The starting design is an antibody Fv, made of heavy (HC) and light (LC) variable domains, and its target is a DUF1987 domain-containing protein from Bacteroidota.

Starting design: VH: QVQLVQSGAEVKKPGASVKVSCKAFGYTLGGKIVHWVRQAPGQGLEWVGWISFNIGVTNYAQKFQGRVTMTRDTSISTAYMELSRLRSDDTAVYYCARQRESGMILDIWGQGTMVTVSS VL: DIQMTQSPSSVSASVGDRVTIACRASESISNYLNWYQQRPGKAPQLLIYAASNLHSGVPSRFSGSGSGTDFTLTINSLQPEDFATYYCQQAYSSRPTFGGGTKLEIK

Target: MEKLKIKETTKTPSVSFDPEHGLFEIRGKSIPENSSGFYGPLIQYVEKYAGNPAARTVLSVRFEFFNTSSSNRIHALFKRFERIFLADRDVLIRWYCENSDDNMRDAGRDFKAILQVPFEIVEVDEL

Co-folded model of the target and the binder:
């Protein structure tokens, strides 16, 4: 399965998916005009990956900001990783937020509360 | 002391809509998931849906898809459930409940709101 | 959606008896099962979470066990205040579902 890389824009995050090593990263702003158009292909990619996942899968997300329409798509993406975990595979989601960003921390807590997959909130000084 | 207080009883006609509120006292709903559960007279508990308070993600039971809308107002720590195109079999007590942590553990319940649908 | 089946639908027992209530899931839910008690005219109250953990303030005569698809709630030495309906609820999926309930009547 080939790596997936998407460059960030002013409205969409960068994506770096490395299925061979089970390393998945999303970073930046998520305010797409078409959230289904951006996240749909990512969800489909992870569905294919789930057929033969790496021994350990780690998704790291570093959102500077995201809008409400992205929330539903991000949740759907997280659910695909959760499905791998529920199939007895080693999966971890890391949600990064800045120490001063209460809104992003609270958003991470909301996602953690609605997911069964291991979900770690990592507070950092920057990014 | 933590409480969930719901709006008062409603009597509606078939085809109307109802909106029930659920206000948190003694804490904010920040970082909390609010569930709605109903109980028809003499019947068991039926899950309607949940809303995540901060990010606004919702999930509804299949039988309510297209008829229920859950919203919240973060500034007043209040969650709402609106049910449209009411039928007589929607007559029930509607409860809100907060989720304690992950694992869909409903540790605090509102007092319930009776919604009666009759012609 | 995951279906939850409770049995029996009702049970009569005397004060001091040991009562067990069963709950079965249509697919494995690991230990993601909660139990609620509902007294007549009242809102439900959390009793047990994650199959076997007592919620704060719940008497030790209550216990839960099971994993996978089969779960039980046990009340040792039944008391008059235990007259209620008991519900199991799966917490495995993003759409939790309840069992049909078991009404406990005291003889």
């Amino acid at each position: 399965m080939e790596k997936l890389k998407i460059k960030e824009t002013t409205k969409t995050p960068s994506v770096s998916f490395d299925p061979e090593h089970g390393l998945f990263e999303i970073r930046g702003k998520s305010i797409p005009e078409n959230s289904s158009g951006f996240y749909g292909p990512l969800i489909q990619y992870v569905e294919k990956y789930a057929g033969n996942p790496a021994a350990r899968t780690v998704l790291s997300v570093r959102f500077e900001f995201f809008n409400t329409s992205s929330s539903n798509r991000i949740h759907a993406l997280f659910k695909r990783f959760e499905r791998i975990f529920l199939a007895d595979r080693d999966v971890l989601i890391r949600w990064y937020c800045e120490n001063s960003d209460d809104n992003m921390r609270d958003a991470g807590r909301d996602f953690k509360a609605i997911l069964q997959v291991p979900f770690e909130i990592v507070e950092v000084d920057e990014l | 002391q933590v409480q969930l207080v719901q709006s008062g009883a409603e009597v509606k006609k078939p085809g109307a809509s109802v909106k029930v509120s659920c206000k948190a006292f003694g804490y904010t709903l920040g970082g909390k998931i609010v569930h709605w559960v109903r109980q028809a007279p003499g019947q068991g508990l039926e899950w309607v849906g949940w809303i995540s308070f901060n990010i606004g993600v919702t999930n509804y039971a299949q039988k309510f898809q297209g008829r229920v809308t859950m919203t919240r107002d973060t500034s007043i720590s209040t969650a709402y459930m609106e049910l449209s195109r009411l039928r007589s079999d929607d007559t029930a007590v509607y409860y809100c409940a907060r989720q304690r942590e992950s694992g869909m553990i409903l540790d605090i319940w509102g007092q319930g709101t009776m919604v009666t649908v009759s012609s | 959606d995951i279906q939850m089946t409770q049995s029996p639908s009702s049970v009569s027992a005397s004060v001091g008896d040991r009562v067990t209530i069963a709950c079965r899931a249509s697919e494995s839910i690991s230990n993601y099962l909660n139990w609620y008690q509902q007294r007549p005219g009242k809102a439900p109250q959390l009793l047990i979470y994650a199959a076997s953990n007592l919620h704060s303030g719940v008497p030790s005569r209550f216990s839960g066990s099971g994993s996978g698809t089969d779960f039980t709630l046990t009340i040792n030495s039944l008391q008059p205040e235990d007259f209620a309906t008991y519900y199991c609820q799966q917490a495995y999926s993003s759409r939790p579902t309840f069992g049909g309930g078991t009404k406990l009547e005291i003889k």

Numbering is sequential along each chain, not by an antibody scheme, and residues without HC or LC belong to the target. All structures and binding outcomes here are computed predictions, untested by experiment.

CDR-H2 sits against a target helix, where the backbones of HC F53, HC N54 and HC I55 hydrogen-bond to D110. HC I55 also lies against F66, A107 and F111, and HC V57 meets S71 and H75. Further along, HC I33 and HC W50 cover I114, CDR-H3 reaches A113, and the light chain contacts Q116 and L86.

Each step makes one swap in the template, meaning the best design so far.

## Step 1: HC N54S

HC N54, in CDR-H2, touches D106 and D110, hydrogen-bonding to the latter through both backbone and side chain. Serine, when placed in the template, leaves predicted binding about where it was, so asparagine stays. The side-chain bond disappears, but the backbone bond survives and HC I33 gains contact with D110, which may offset the loss.

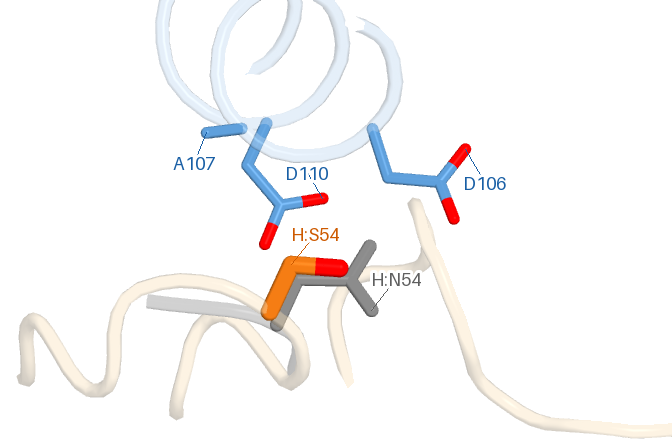
HC N54S near D106, A107 and D110, with the old side chain gray, the new one orange and target residues blue. The close-ups each come from a single predicted structure, whose polar contacts are dashed; the description keeps to bonds found in a majority of the models.

## Step 2: HC N54R

The same asparagine, beside D106 and D110, now becomes arginine. With HC N54R, the modeled association seems to deteriorate. Arginine forms a salt bridge with D110, but the backbone bond goes and the pose shifts. HC T58 gains N72 and HC V57 gains F111, while HC I33 leaves A113 and I114 and HC S52 leaves D110. Pairing the charges apparently does not repay the disturbed fit.

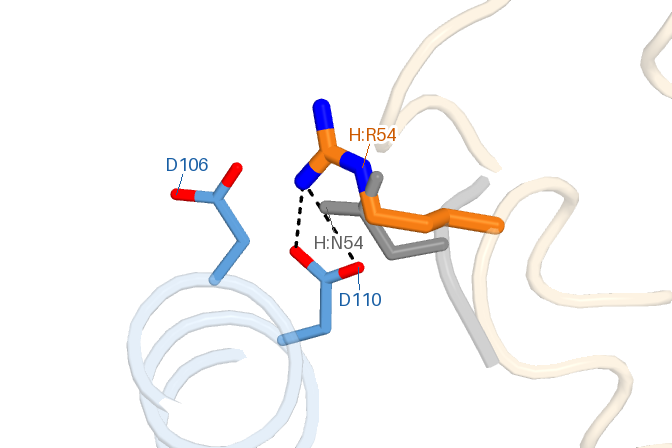
HC N54R with target D106 and D110.

## Step 3: HC S102R

HC S102, in CDR-H3, rests against A113. What is modeled here is arginine in its place, and it appears to enhance binding, so the swap enters the template. Arginine lies along K112 and Q116 and hydrogen-bonds to the backbones of K112, L115, Q116 and V117. The end of a helix typically exposes carbonyl oxygens, which probably suit this long, positively charged donor.

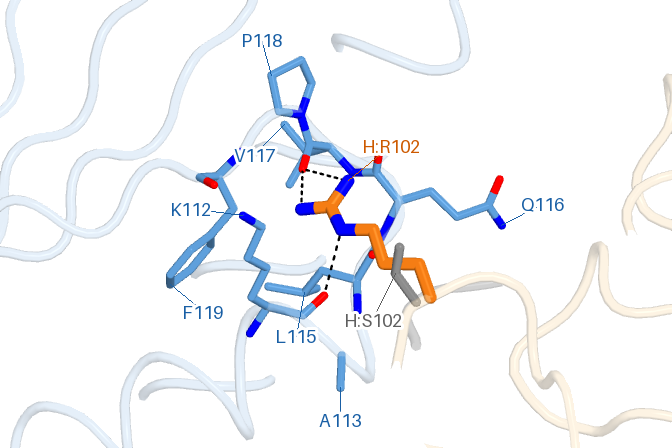
HC S102R with target K112, A113 and L115 through F119.

## Step 4: HC N54D

In the new template, HC N54 touches D106 and D110 and bonds to D110 through its backbone alone. The aspartate variant shows far poorer predicted binding and is dropped. No reliable pose emerges, so its contacts cannot be read. A likely cause is repulsion between the added negative charge and the target's aspartates.

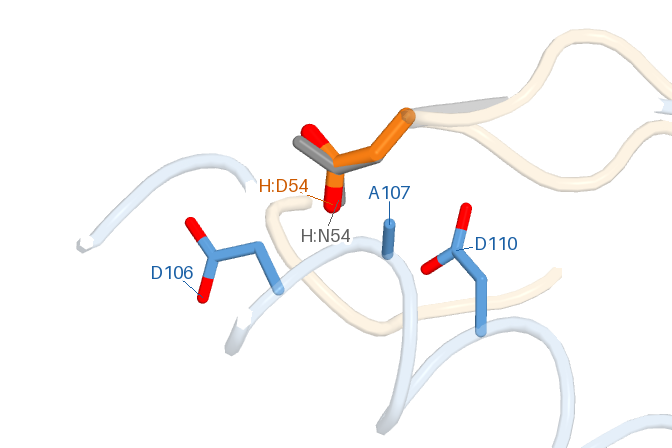
HC N54D with target D106, A107 and D110.

## Step 5: HC G31H

HC G31, in CDR-H1, makes a backbone hydrogen bond to D110. Histidine may render the binder about as potent as the template, by prediction, and is not kept. It only grazes D110, and neighboring HC K32 also loses its backbone bond there. The contacts do not explain why these losses cost so little.

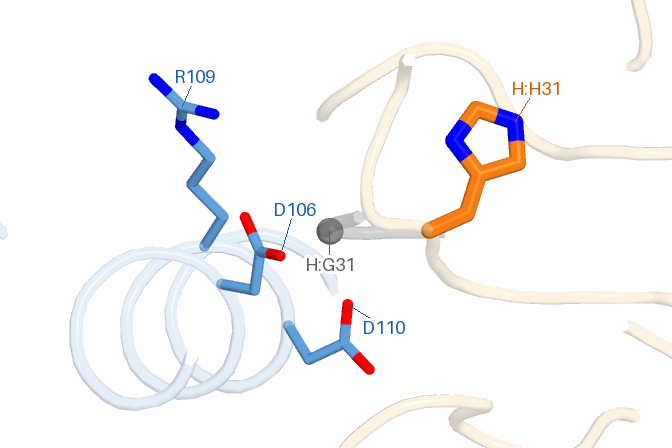
HC G31H with target D106, R109 and D110.

## Step 6: LC Y32F

LC Y32, in CDR-L1, leans on Q116 and hydrogen-bonds to it. The phenylalanine variant is predicted to be about as good a binder as the template, which keeps its tyrosine. Without the hydroxyl, the bond is gone and the ring scarcely reaches Q116, suggesting that this interaction contributes little.

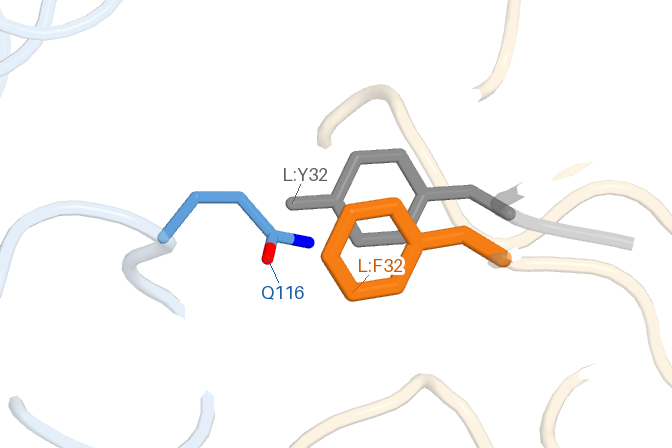
LC Y32F with target Q116.

## Step 7: HC I33Y

HC I33, in CDR-H1, sits on the nonpolar pair A113 and I114. Tyrosine, when placed in the template, shifts predicted binding very unfavorably, and isoleucine stays. The variant cannot be placed on the target with confidence. Plausibly, a large ring with a polar tip does not fit a space that suits a compact aliphatic side chain.

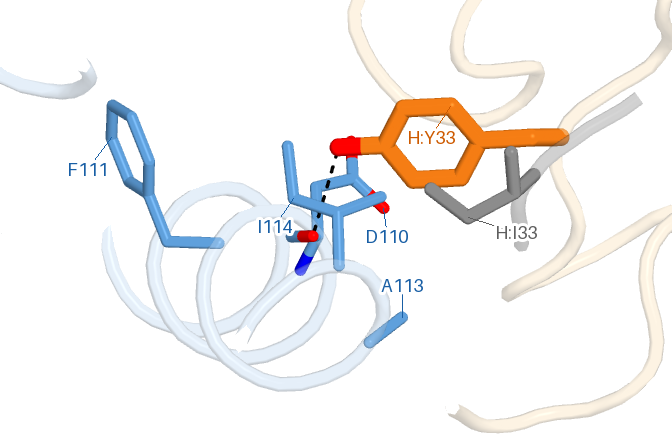
HC I33Y with target D110, F111, A113 and I114.

## Step 8: HC R102I

HC R102 bonds to the target backbone at K112 and from L115 to V117. With isoleucine there, the modeled association seems to deteriorate sharply, so arginine remains. The variant has no dependable pose. Isoleucine's side chain cannot donate hydrogen bonds, and its branched hydrocarbon may crowd polar backbone groups that the original small serine left alone.

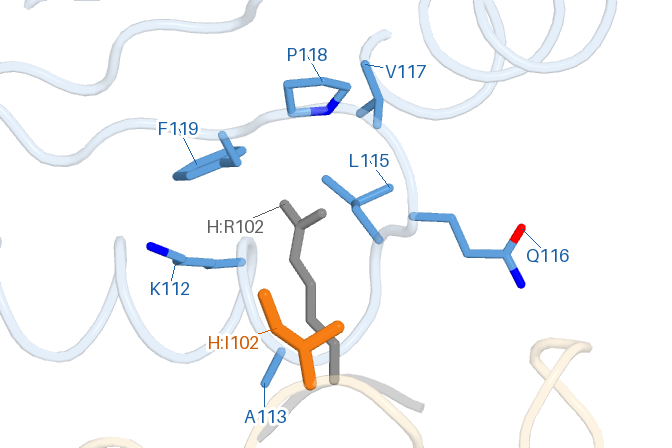
HC R102I with target K112, A113 and L115 through F119.

## Step 9: HC G31D

HC G31 still offers its backbone to D110. Aspartate is modeled in this case, and it appears to impair binding severely, so glycine stays. The new residue hardly touches D110, and the HC K32 backbone bond is lost. Histidine causes the same losses without a clear penalty, which points to negative charge near D110 as the likely problem.

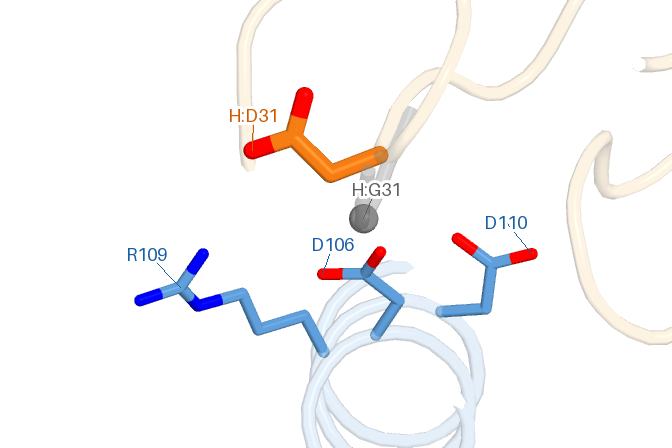
HC G31D with target D106, R109 and D110.

## Step 10: LC A91L

LC A91, in CDR-L3, bonds to Q116 through its backbone in the starting design but has no consistent target contact in the present template. The leucine variant shows much poorer predicted binding and is discarded. Leucine makes no consistent contact either, while HC V57 gains I114. These contacts do not explain the drop, though extra bulk might disturb the antibody's own loop packing.

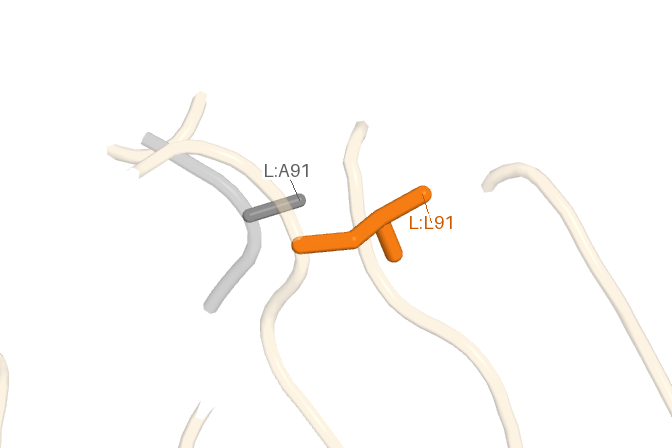
LC A91L, with no target residue near enough to draw.

## Step 11: HC S52A

HC S52, in CDR-H2, sits against D110. Alanine may render the binder more potent than the template, according to the prediction, and is carried forward. It touches D110 just as serine does, so the contacts give no clear reason. Perhaps the serine hydroxyl, which makes no hydrogen bond to the target, is costly to bury.

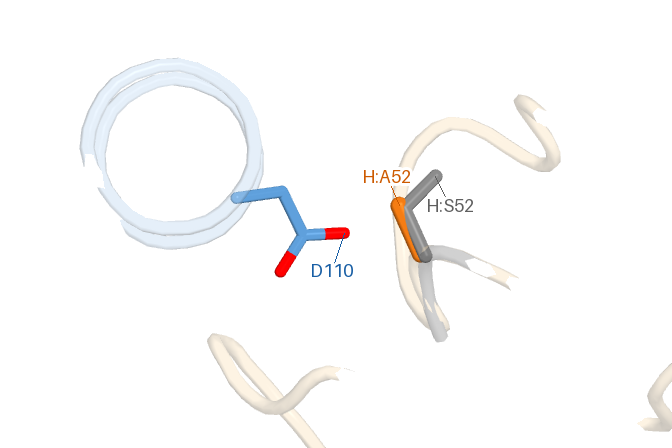
HC S52A with target D110.

## Step 12: HC N54D

With HC A52 in place, HC N54 still touches D106 and gives D110 a backbone bond. The aspartate variant is predicted to be a far worse binder than the template and is set aside. As in step 4, no trustworthy pose results. The same outcome on both templates supports the idea that this acidic patch repels another carboxylate.

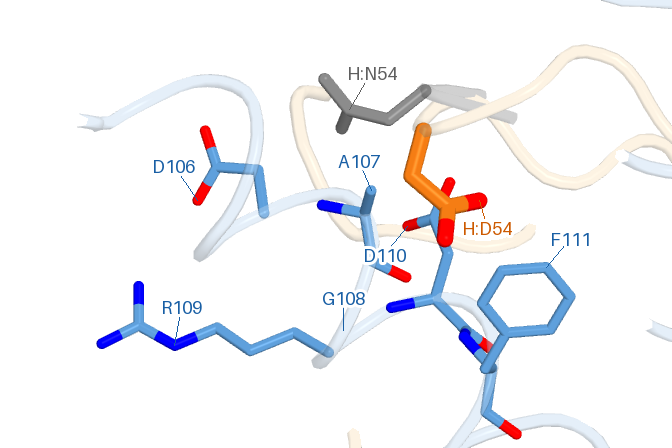
HC N54D laid onto the earlier design's pose, with target D106 through F111.

## Step 13: HC N54S

HC N54, against D106 and D110, is again swapped for serine. Placed in this template, the swap shifts predicted binding favorably and is kept. Serine retains the D106 contact and the backbone bond to D110, though it no longer packs against D110.

The same swap is neutral in step 1, so context matters. There, asparagine has a side-chain bond to lose, whereas here it has none, and a smaller residue may let the loop settle. The templates differ by both HC S102R and HC S52A, so neither alone can be credited.

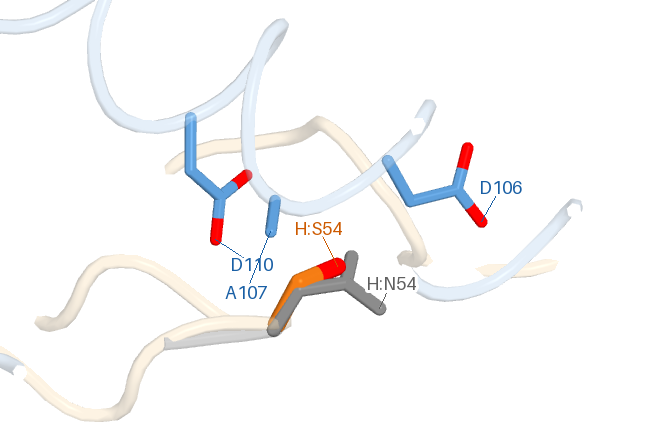
HC N54S with target D106, A107 and D110.

## Step 14: HC K32N

HC K32, in CDR-H1, hydrogen-bonds to D110 through its backbone. With HC K32N, the computed association seems to hold, and the template is unchanged. Asparagine makes the same bond, presumably because a backbone interaction needs neither lysine's length nor its charge.

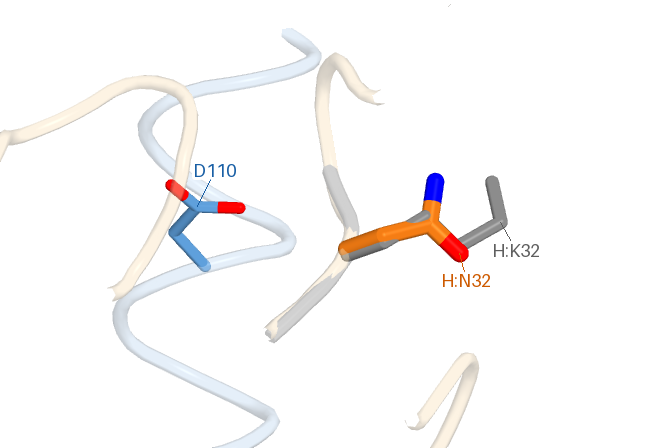
HC K32N with target D110.

## Step 15: HC E101M

HC E101, in CDR-H3, only brushes A113. The modeled swap to methionine appears to impair binding, so glutamate stays. Methionine's contact with A113 is just as faint, leaving the result unexplained. Glutamate may help shape the loop that presents HC R102.

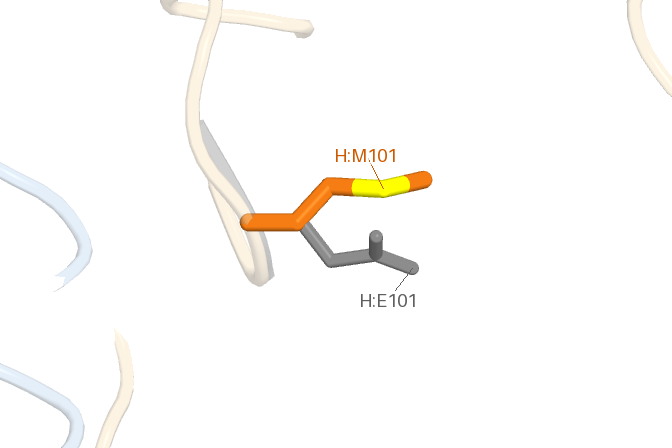
HC E101M, with no target residue close enough to show.

## Step 16: HC V57L

HC V57, in CDR-H2, rests on S71 and H75. The leucine variant shows essentially unchanged predicted binding, and valine is retained. Leucine keeps those contacts and adds N72, but HC I55 loses a backbone bond to S71. Gain and loss may roughly cancel.

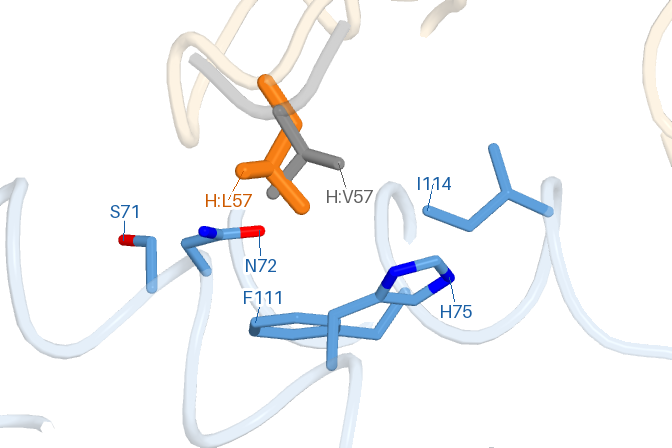
HC V57L with target S71, N72, H75, F111 and I114.

## Step 17: HC S54G

HC S54 touches D106 and bonds to D110 through its backbone. Glycine is predicted to render the binder far less potent than the template, so serine stays. Glycine keeps its own backbone bond, but the D106 contact vanishes and HC F53 loses its bond to D110. Without a side chain here, the loop may be too flexible to keep its backbone aligned.

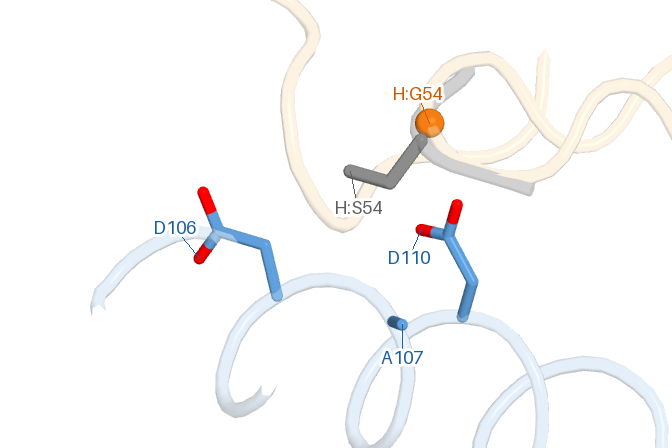
HC S54G with target D106, A107 and D110.

## The resulting design and what the target wants

The best design combines HC S52A, HC N54S and HC S102R. It has a confidently modeled interface and is predicted to bind far better than the start.

Final design: VH: QVQLVQSGAEVKKPGASVKVSCKAFGYTLGGKIVHWVRQAPGQGLEWVGWIAFSIGVTNYAQKFQGRVTMTRDTSISTAYMELSRLRSDDTAVYYCARQRERGMILDIWGQGTMVTVSS VL: DIQMTQSPSSVSASVGDRVTIACRASESISNYLNWYQQRPGKAPQLLIYAASNLHSGVPSRFSGSGSGTDFTLTINSLQPEDFATYYCQQAYSSRPTFGGGTKLEIK

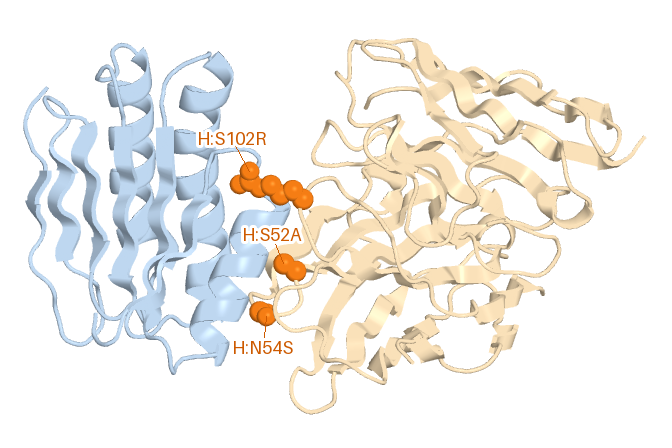
The whole final complex, with the target pale blue, the binder pale orange and side chains that differ from the start as orange spheres.

The predictions favor a binder that surrounds D110 with backbone hydrogen bonds, here from HC G31, HC K32, HC F53, HC S54 and HC I55. Small side chains do best nearby, with alanine at HC 52 and, in that setting, serine at HC 54. They also favor arginine at HC 102, whose long side chain donates hydrogen bonds to the target backbone where the helix gives way to the loop around Q116.

Nonpolar side chains complete the modeled interface. The compact HC I33 covers A113 and I114, with HC W50 also on I114 and HC I55 on F66 and F111, although the latter two binder positions are untested. There is some latitude for histidine at HC 31, asparagine at HC 32, leucine at HC 57 and phenylalanine at LC 32.

The predictions argue against aspartate at HC 31 or HC 54, near the target's acidic patch, and against either arginine or glycine at HC 54. They also disfavor added bulk at HC 33 or LC 91 and nonpolar replacements at HC 101 or HC 102. Even positions with little or no target contact, such as LC A91 and HC E101, need care.